# Tuning an antibody Fv against a DUF2958 domain-containing protein

The target is a DUF2958 domain-containing protein: MIEIQRERRGYDFVPTEATEWAKLYSTENVKAGEKLLVAHYFIGGMDWYVAEIDVEASLAFGYAMLRQGGDEWGYFSLDELEKIAVHPIAVVERDLYWTPKPAREVLPPEAWDWGE

The starting Fv, numbered sequentially along each chain: VH: DVQLQESGPSLVKPSQTLSLTCSVTGDFFQFYSKSWIRKFPGNRLEYMGYVDGLGKTRYNPSLKSRISITRDTSKNQYYLDLNSVTTEDTATYYCANRNSYYWGQGTLVTVSA VL: DIVLTQSPATLSVTPGNSVSLSCRASQSVSNRLHWYQQKSHESPRLLIKYASRLLSGIPSRFSGSGSGTDFTLSINSVETEDFGMYFCQQTYSRSYTFGGGTKLEIK

The predicted pose of the binder on its target:
């Protein structure tokens, strides 16, 4: 991934430990509420939670909380998230204090039984 | 903010293919799965199907032989093709995200000879 | 397919009064039942997910209840802006289905 906002953030947008995170499609047999959320990205009250990643493709599967009821599980590009900038100075940040945890500990009940 | 806009013909002849486009604007909407829903005269709603961010589709079984939902990520658009239409396919067609929170304004398609 | 039967088909109410709208499923849908509002010349708007979970920005006079086969949308003290169509939807089965709708109109 080529980072445009790297100097602005001062940390890696996709950390080196991402190579140890669950791969895309690897949690298909895990109930949505039990999926491990390994990363959290945010900007201005919007949140993206990562459950699975393809580091080479910069593609994640997780839960996007864009508010106004538009929250859903899905696939999203970490490369596209990295490039988001909202004037005057905001960029999407990776939550550096995030510890991996089950989706049910963070996400609302509507997210726990997705997929069926 | 995210906006969806349906476009396409308002009149289609029986036996032809109905083809619609949904244009998506807003930096975040490309992250959501894209769906089509239609409303018949008499206010009956039907969920037609969706396509996800990897191009995988899921269709209403009653439409499975006639429906195709596709996307062009370079244009930020997705499409509905419904083959072999009849007058019973006359409806207002909506594009929406899979969880049906964001909707387009709808476009009426009349199937008539 | 799971059939959702909404009743009544039309409900006339004087603003300020309370109403309840019924949605009955042909088989259990657990709590996978959602409610939408559609006003004239507008697209549908999601009000309630999972039978009883009110979405952010929806007035608290709306509430939902039920599970399994019998579901109710309640509007406490109807306001003039509430008139329009109301639909239930189930997402329990692979074939998502909607109810036939209830028209809420001024008496």

All structures and binding changes here are computed predictions, not measurements.

## 1. Light-chain R32H

Q: Does light-chain R32H make this binder stickier to the target?

A: Yes, it is predicted to be stickier and becomes the incumbent, the best design so far. In CDR-L1, arginine forms a salt bridge with target D113. Histidine instead hydrogen-bonds to that residue's backbone and rests against target W114, so a compact ring may fit better. The heavy chain also gains contacts with target I84 and W73.

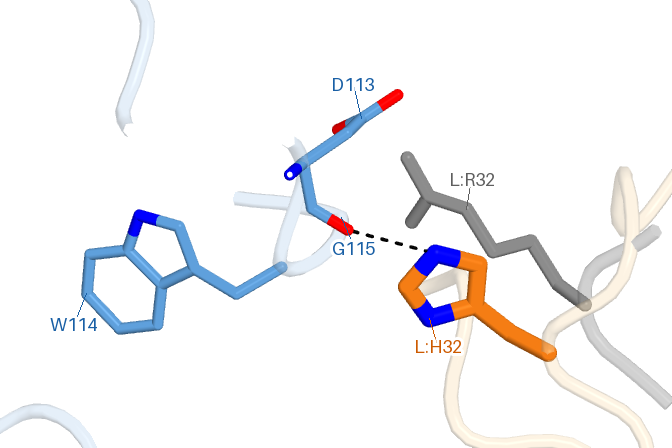
Light-chain R32H beside target D113 and W114, with the old side chain gray, the new one orange and target residues blue. These views use one predicted model apiece and draw its polar contacts as dashes; the description keeps to bonds found in a majority of the models.

## 2. Light-chain R94Y

Q: Does light-chain R94Y disrupt association with the target?

A: Yes, predicted association suffers, and the incumbent stays. This CDR-L3 arginine only grazes target E116, though their opposite charges may still help. The variant cannot be placed reliably, leaving the cause uncertain.

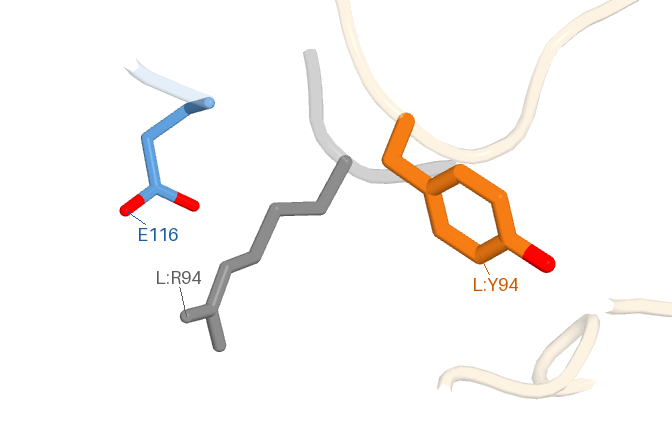
Light-chain R94Y near target E116.

## 3. Heavy-chain F31Y

Q: Should I expect heavy-chain F31Y to leave binding intact, or change it?

A: Expect a change for the worse, so phenylalanine stays. From CDR-H1, it nestles against target F76, E80, L81 and I84. A hydroxyl may be unwelcome in this largely hydrophobic patch, but there is no dependable pose to confirm that.

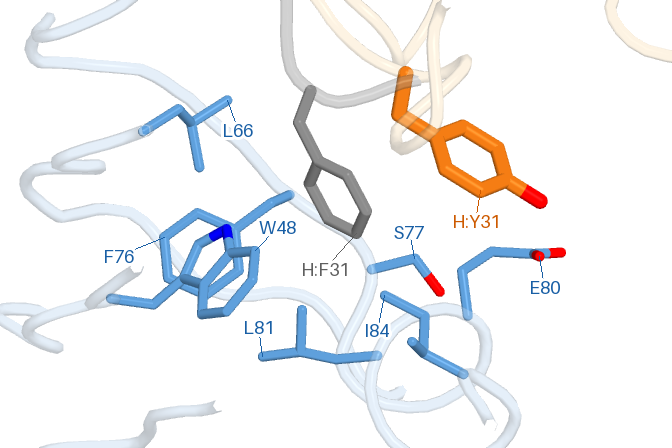
Heavy-chain F31Y overlaid on the incumbent's pose, near target F76, E80, L81 and I84.

## 4. Heavy-chain F28Y, light-chain R53W and Y92E

Q: Does combining heavy-chain F28Y with light-chain R53W and Y92E reduce affinity?

A: Yes, predicted affinity falls sharply, and all three are dropped. In the incumbent, heavy-chain F28 touches target M46 and I84, light-chain R53 pairs with target E110, and light-chain Y92 lies against target G115. The variant's pose is uncertain, and no single substitution can be blamed.

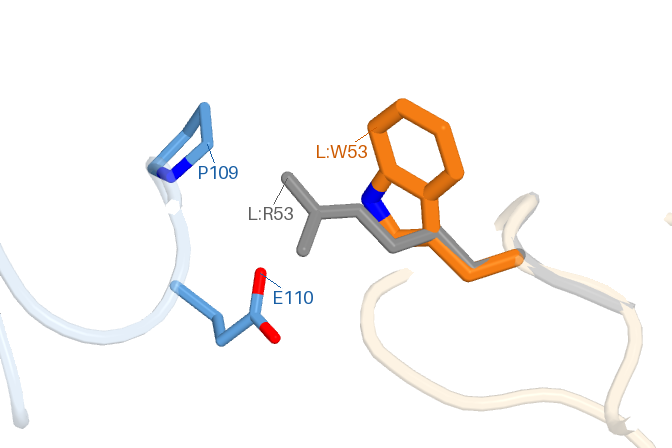
Light-chain R53W overlaid on the incumbent's pose, near target P109 and E110.

## 5. Heavy-chain Y32R and G53P, light-chain S52T

Q: Are heavy-chain Y32R and G53P, plus light-chain S52T, worth making?

A: Probably, yes. A gain is predicted, and all three join the incumbent. Heavy-chain Y32R trades packing against target L66 and G70 for hydrogen bonds to the backbone of target R67 and Q68. Neither the proline nor the threonine makes steady contact. Elsewhere, heavy-chain N97 gains a bond to target G69, and heavy-chain R98 a salt bridge to target E72. The credit belongs to the set.

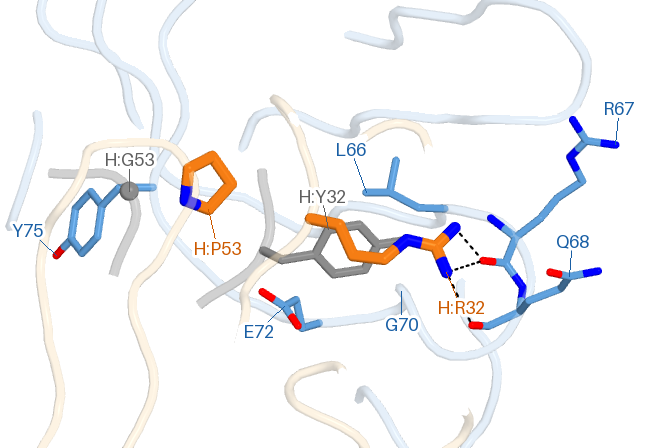
Heavy-chain Y32R and G53P with target L66, R67, Q68 and Y75.

## 6. Heavy-chain R98N

Q: Does heavy-chain R98N compromise recognition of the target?

A: Yes, predicted recognition is severely compromised, so arginine stays. Short, neutral asparagine cannot reproduce the salt bridge from CDR-H3 to target E72. That is a plausible cause, although the variant has no trustworthy pose.

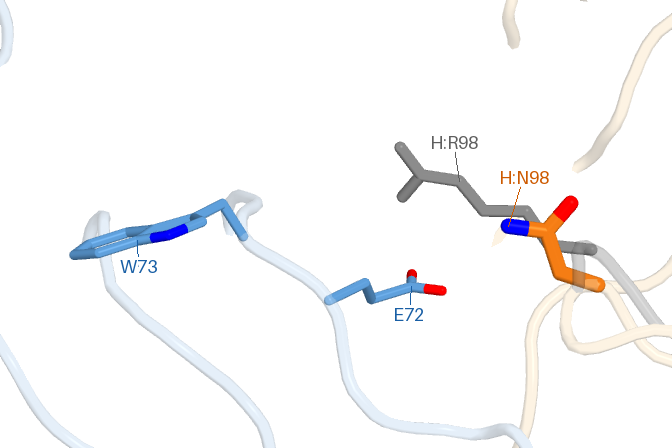
Heavy-chain R98N overlaid on the incumbent's pose, near target E72 and W73.

## 7. Heavy-chain L54Y

Q: Does heavy-chain L54Y make the binder stickier?

A: No, it is modelled as less sticky and is discarded. In CDR-H2, leucine contacts target L59, Y75, F76 and S77, while tyrosine keeps only L59. The salt bridge to target E72 also disappears, suggesting that the bulky ring unsettles the wider interface.

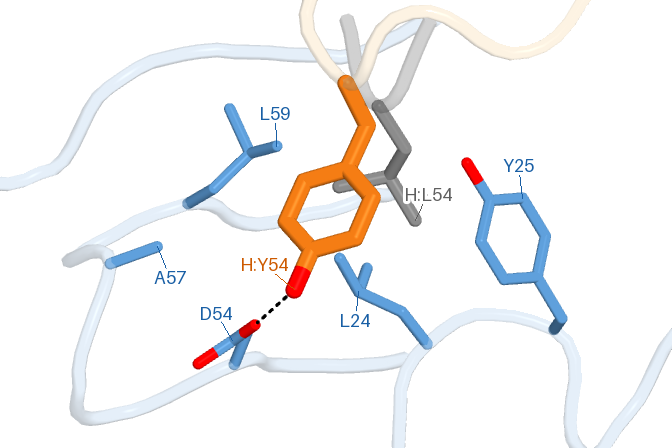
Heavy-chain L54Y near target Y25 and L59, with the incumbent overlaid on the variant's pose.

## 8. Heavy-chain L54V

Q: Does heavy-chain L54V disrupt association?

A: No, predicted association improves greatly, making this the incumbent. Valine still meets target L59, Y75 and F76. Heavy-chain K56 now reaches target Y75, and light-chain H32 regains its bond to the target D113 backbone. The smaller side chain may let the surfaces settle together.

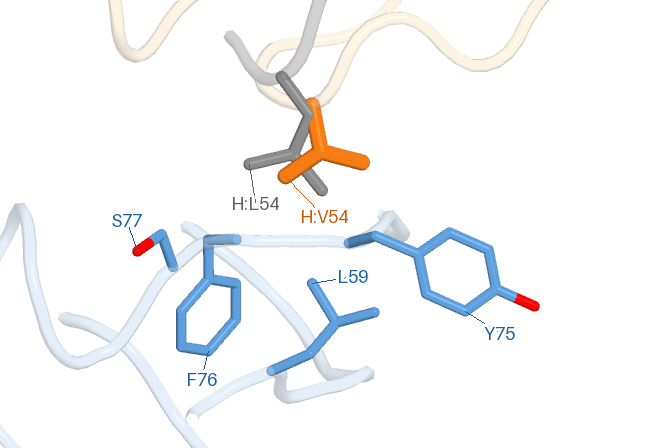
Heavy-chain L54V with target L59, Y75, F76 and S77.

## 9. Heavy-chain K34W

Q: Will heavy-chain K34W leave binding intact, or change it?

A: It changes predicted binding for the better and is kept. Neither side chain at this CDR-H1 position steadily touches the target, and hydrogen bonds to target Q68 and Y25 are lost elsewhere. The contacts do not explain the gain.

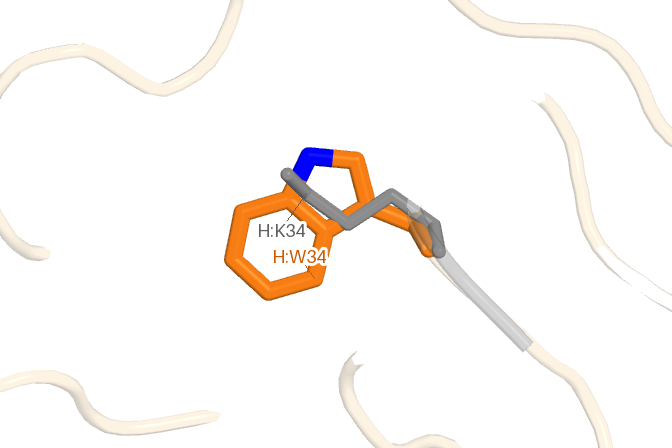
Heavy-chain K34W, with no target residue close enough to draw.

## 10. Heavy-chain N97F

Q: Does heavy-chain N97F reduce affinity?

A: Yes, computed affinity drops, and the incumbent stands. This CDR-H3 asparagine hydrogen-bonds to the backbone of target G69. Phenylalanine has no polar group to do so and merely brushes the loop. Heavy-chain N99 also loses its bonds to target D71 and E72, and new contacts elsewhere apparently fail to compensate.

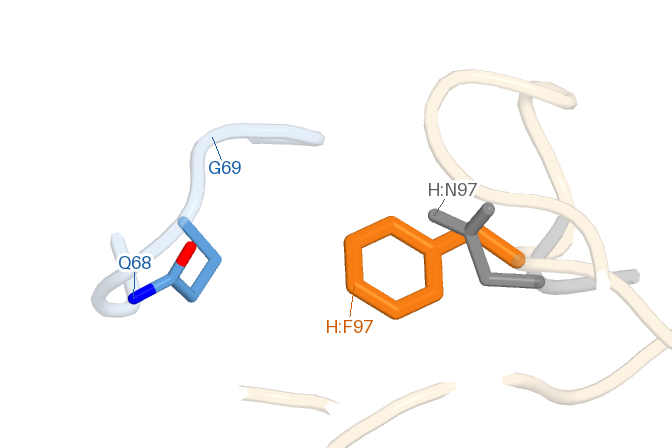
Heavy-chain N97F beside target Q68 and G69.

## 11. Heavy-chain P53R and V54Y, light-chain Y50H

Q: How about heavy-chain P53R and V54Y with light-chain Y50H? Worth it?

A: Probably not; binding is predicted to fall steeply, and none is kept. The arginine gains a salt bridge to target E72, and the histidine preserves contact with target E110. The new tyrosine, however, loses valine's contacts with target F76 and S77. Variant 7 makes it a suspect, but its share is not isolated here.

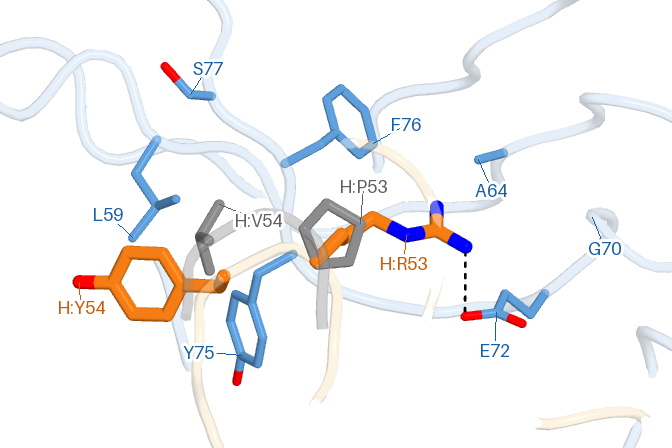
Heavy-chain V54Y and P53R with target L59, E72, Y75 and F76.

## 12. Heavy-chain R98K

Q: Does heavy-chain R98K compromise recognition?

A: Yes, modelled recognition weakens, so arginine remains. It forms both a salt bridge with target E72 and a hydrogen bond to the target W73 backbone, while lysine scarcely reaches either. Charge alone seems insufficient without arginine's longer reach and multiple hydrogen-bond donors.

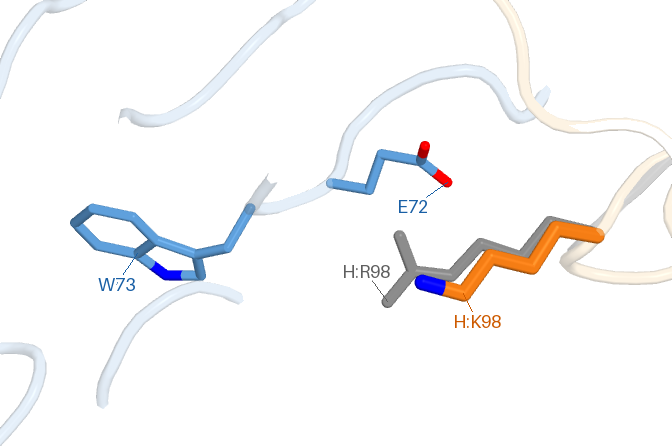
Heavy-chain R98K beside target E72 and W73.

## 13. Light-chain R53H

Q: Does light-chain R53H make the binder stickier?

A: No, it is predicted to be about equally sticky, and the incumbent stays. The salt bridge from CDR-L2 to target E110 gives way to a glancing contact. Perhaps the bridge adds little, as is common when water competes for the charges.

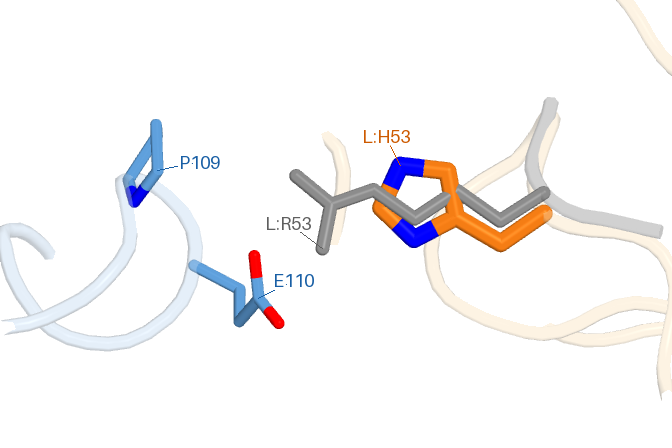
Light-chain R53H near target P109 and E110.

## 14. Light-chain R53Q

Q: Does light-chain R53Q disrupt association?

A: No, computed association is essentially unaffected, and the substitution is not adopted. Glutamine replaces the salt bridge to target E110 with a hydrogen bond, again suggesting that charge is optional here.

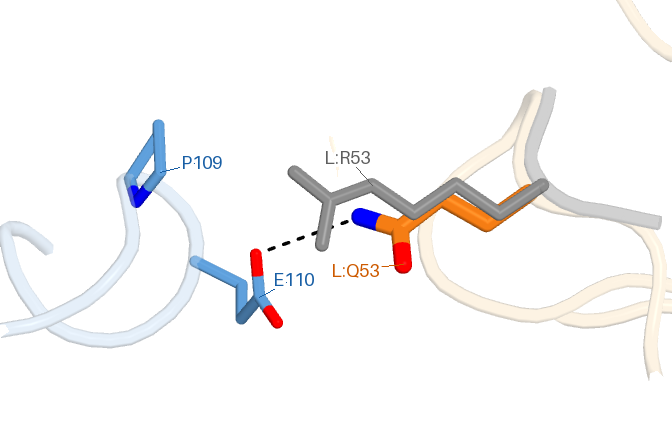
Light-chain R53Q near target P109 and E110.

## 15. Heavy-chain F31L

Q: Should heavy-chain F31L leave binding intact, or change it?

A: Binding is expected to stay about the same, so the incumbent holds. Leucine keeps target I84 and exchanges target E80 and L81 for W48. Taken with variant 3, this suggests that nonpolar character matters more than an aromatic ring.

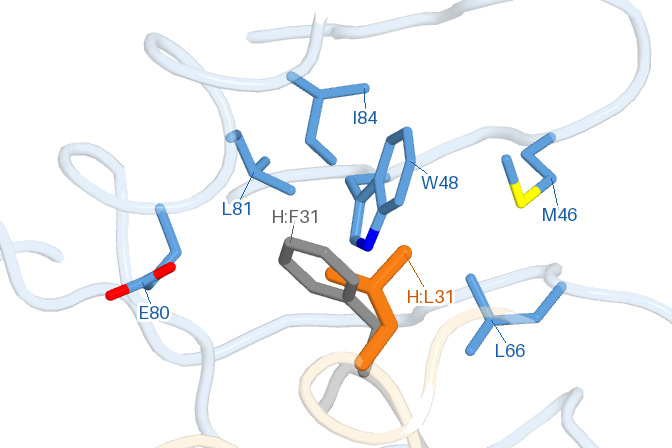
Heavy-chain F31L with target W48, E80, L81 and I84.

## 16. Heavy-chain N97R

Q: Does heavy-chain N97R reduce affinity?

A: Yes, predicted affinity declines, and asparagine stays. Arginine bonds to the target backbone at Q68 rather than G69, and heavy-chain N99 again loses its bonds to target D71 and E72. As with phenylalanine, a larger residue seems to disturb its neighbours.

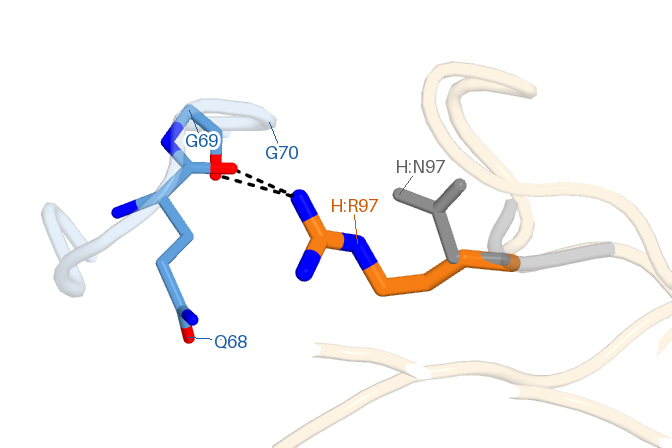
Heavy-chain N97R beside target Q68, G69 and G70.

## 17. Heavy-chain D52W and V54L, light-chain S30V

Q: Is it worth combining heavy-chain D52W and V54L with light-chain S30V?

A: Probably not; weaker binding is predicted, and the set is dropped. Where aspartate only skims target Y75, tryptophan lies against target G74 and Y75 and bonds to the W73 backbone. However, light-chain S30V removes a hydrogen bond to target D113. Heavy-chain V54L keeps the same partners but reverses the favorable substitution of variant 8. These effects cannot be separated.

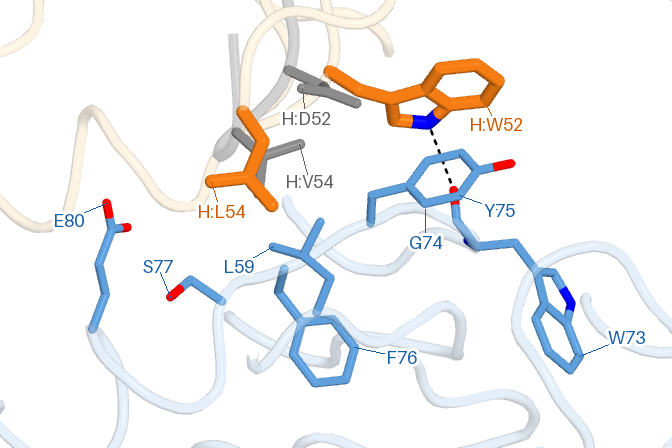
Heavy-chain V54L and D52W with target L59, W73, G74 and Y75.

## What this target wants

The best design overall is variant 9: VH: DVQLQESGPSLVKPSQTLSLTCSVTGDFFQFRSWSWIRKFPGNRLEYMGYVDPVGKTRYNPSLKSRISITRDTSKNQYYLDLNSVTTEDTATYYCANRNSYYWGQGTLVTVSA VL: DIVLTQSPATLSVTPGNSVSLSCRASQSVSNHLHWYQQKSHESPRLLIKYATRLLSGIPSRFSGSGSGTDFTLSINSVETEDFGMYFCQQTYSRSYTFGGGTKLEIK

It carries heavy-chain Y32R, K34W, G53P and L54V with light-chain R32H and S52T. It is predicted to bind far better than the starting Fv, and its interface is modelled with confidence.

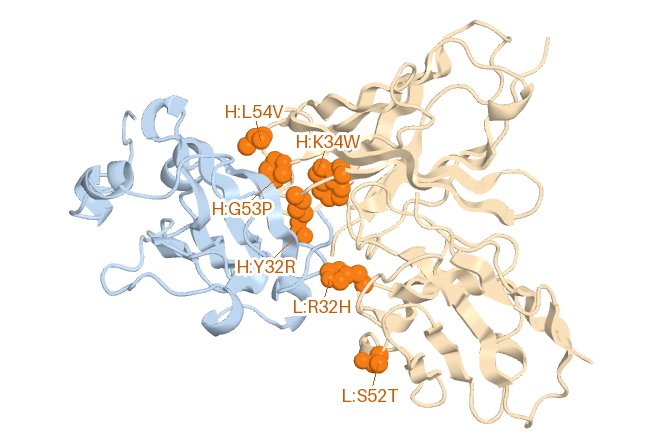
The final complex, with the target pale blue, the binder pale orange and the substituted side chains as orange spheres.

The predictions favor a precise polar fit between CDR-H3 and target Q68 through W73. That means arginine at heavy-chain 98 for target E72 and W73, and asparagine at heavy-chain 97 for the target G69 backbone, with the bonds from heavy-chain N99 preserved. They also favor nonpolar side chains at two heavy-chain positions: compact valine at 54 against target L59, Y75 and F76, and phenylalanine or leucine at 31 against target I84. Tryptophan at heavy-chain 34 helps for reasons that remain unclear.

On the light chain, the predictions prefer histidine to arginine at 32, where it bonds to the target backbone at E110 and D113. Light-chain 53 accepts arginine, histidine or glutamine about equally.

The changes to avoid, by these predictions, are tyrosine at heavy-chain 31 or 54 or light-chain 94, large residues at heavy-chain 97, and asparagine or even lysine in place of heavy-chain R98.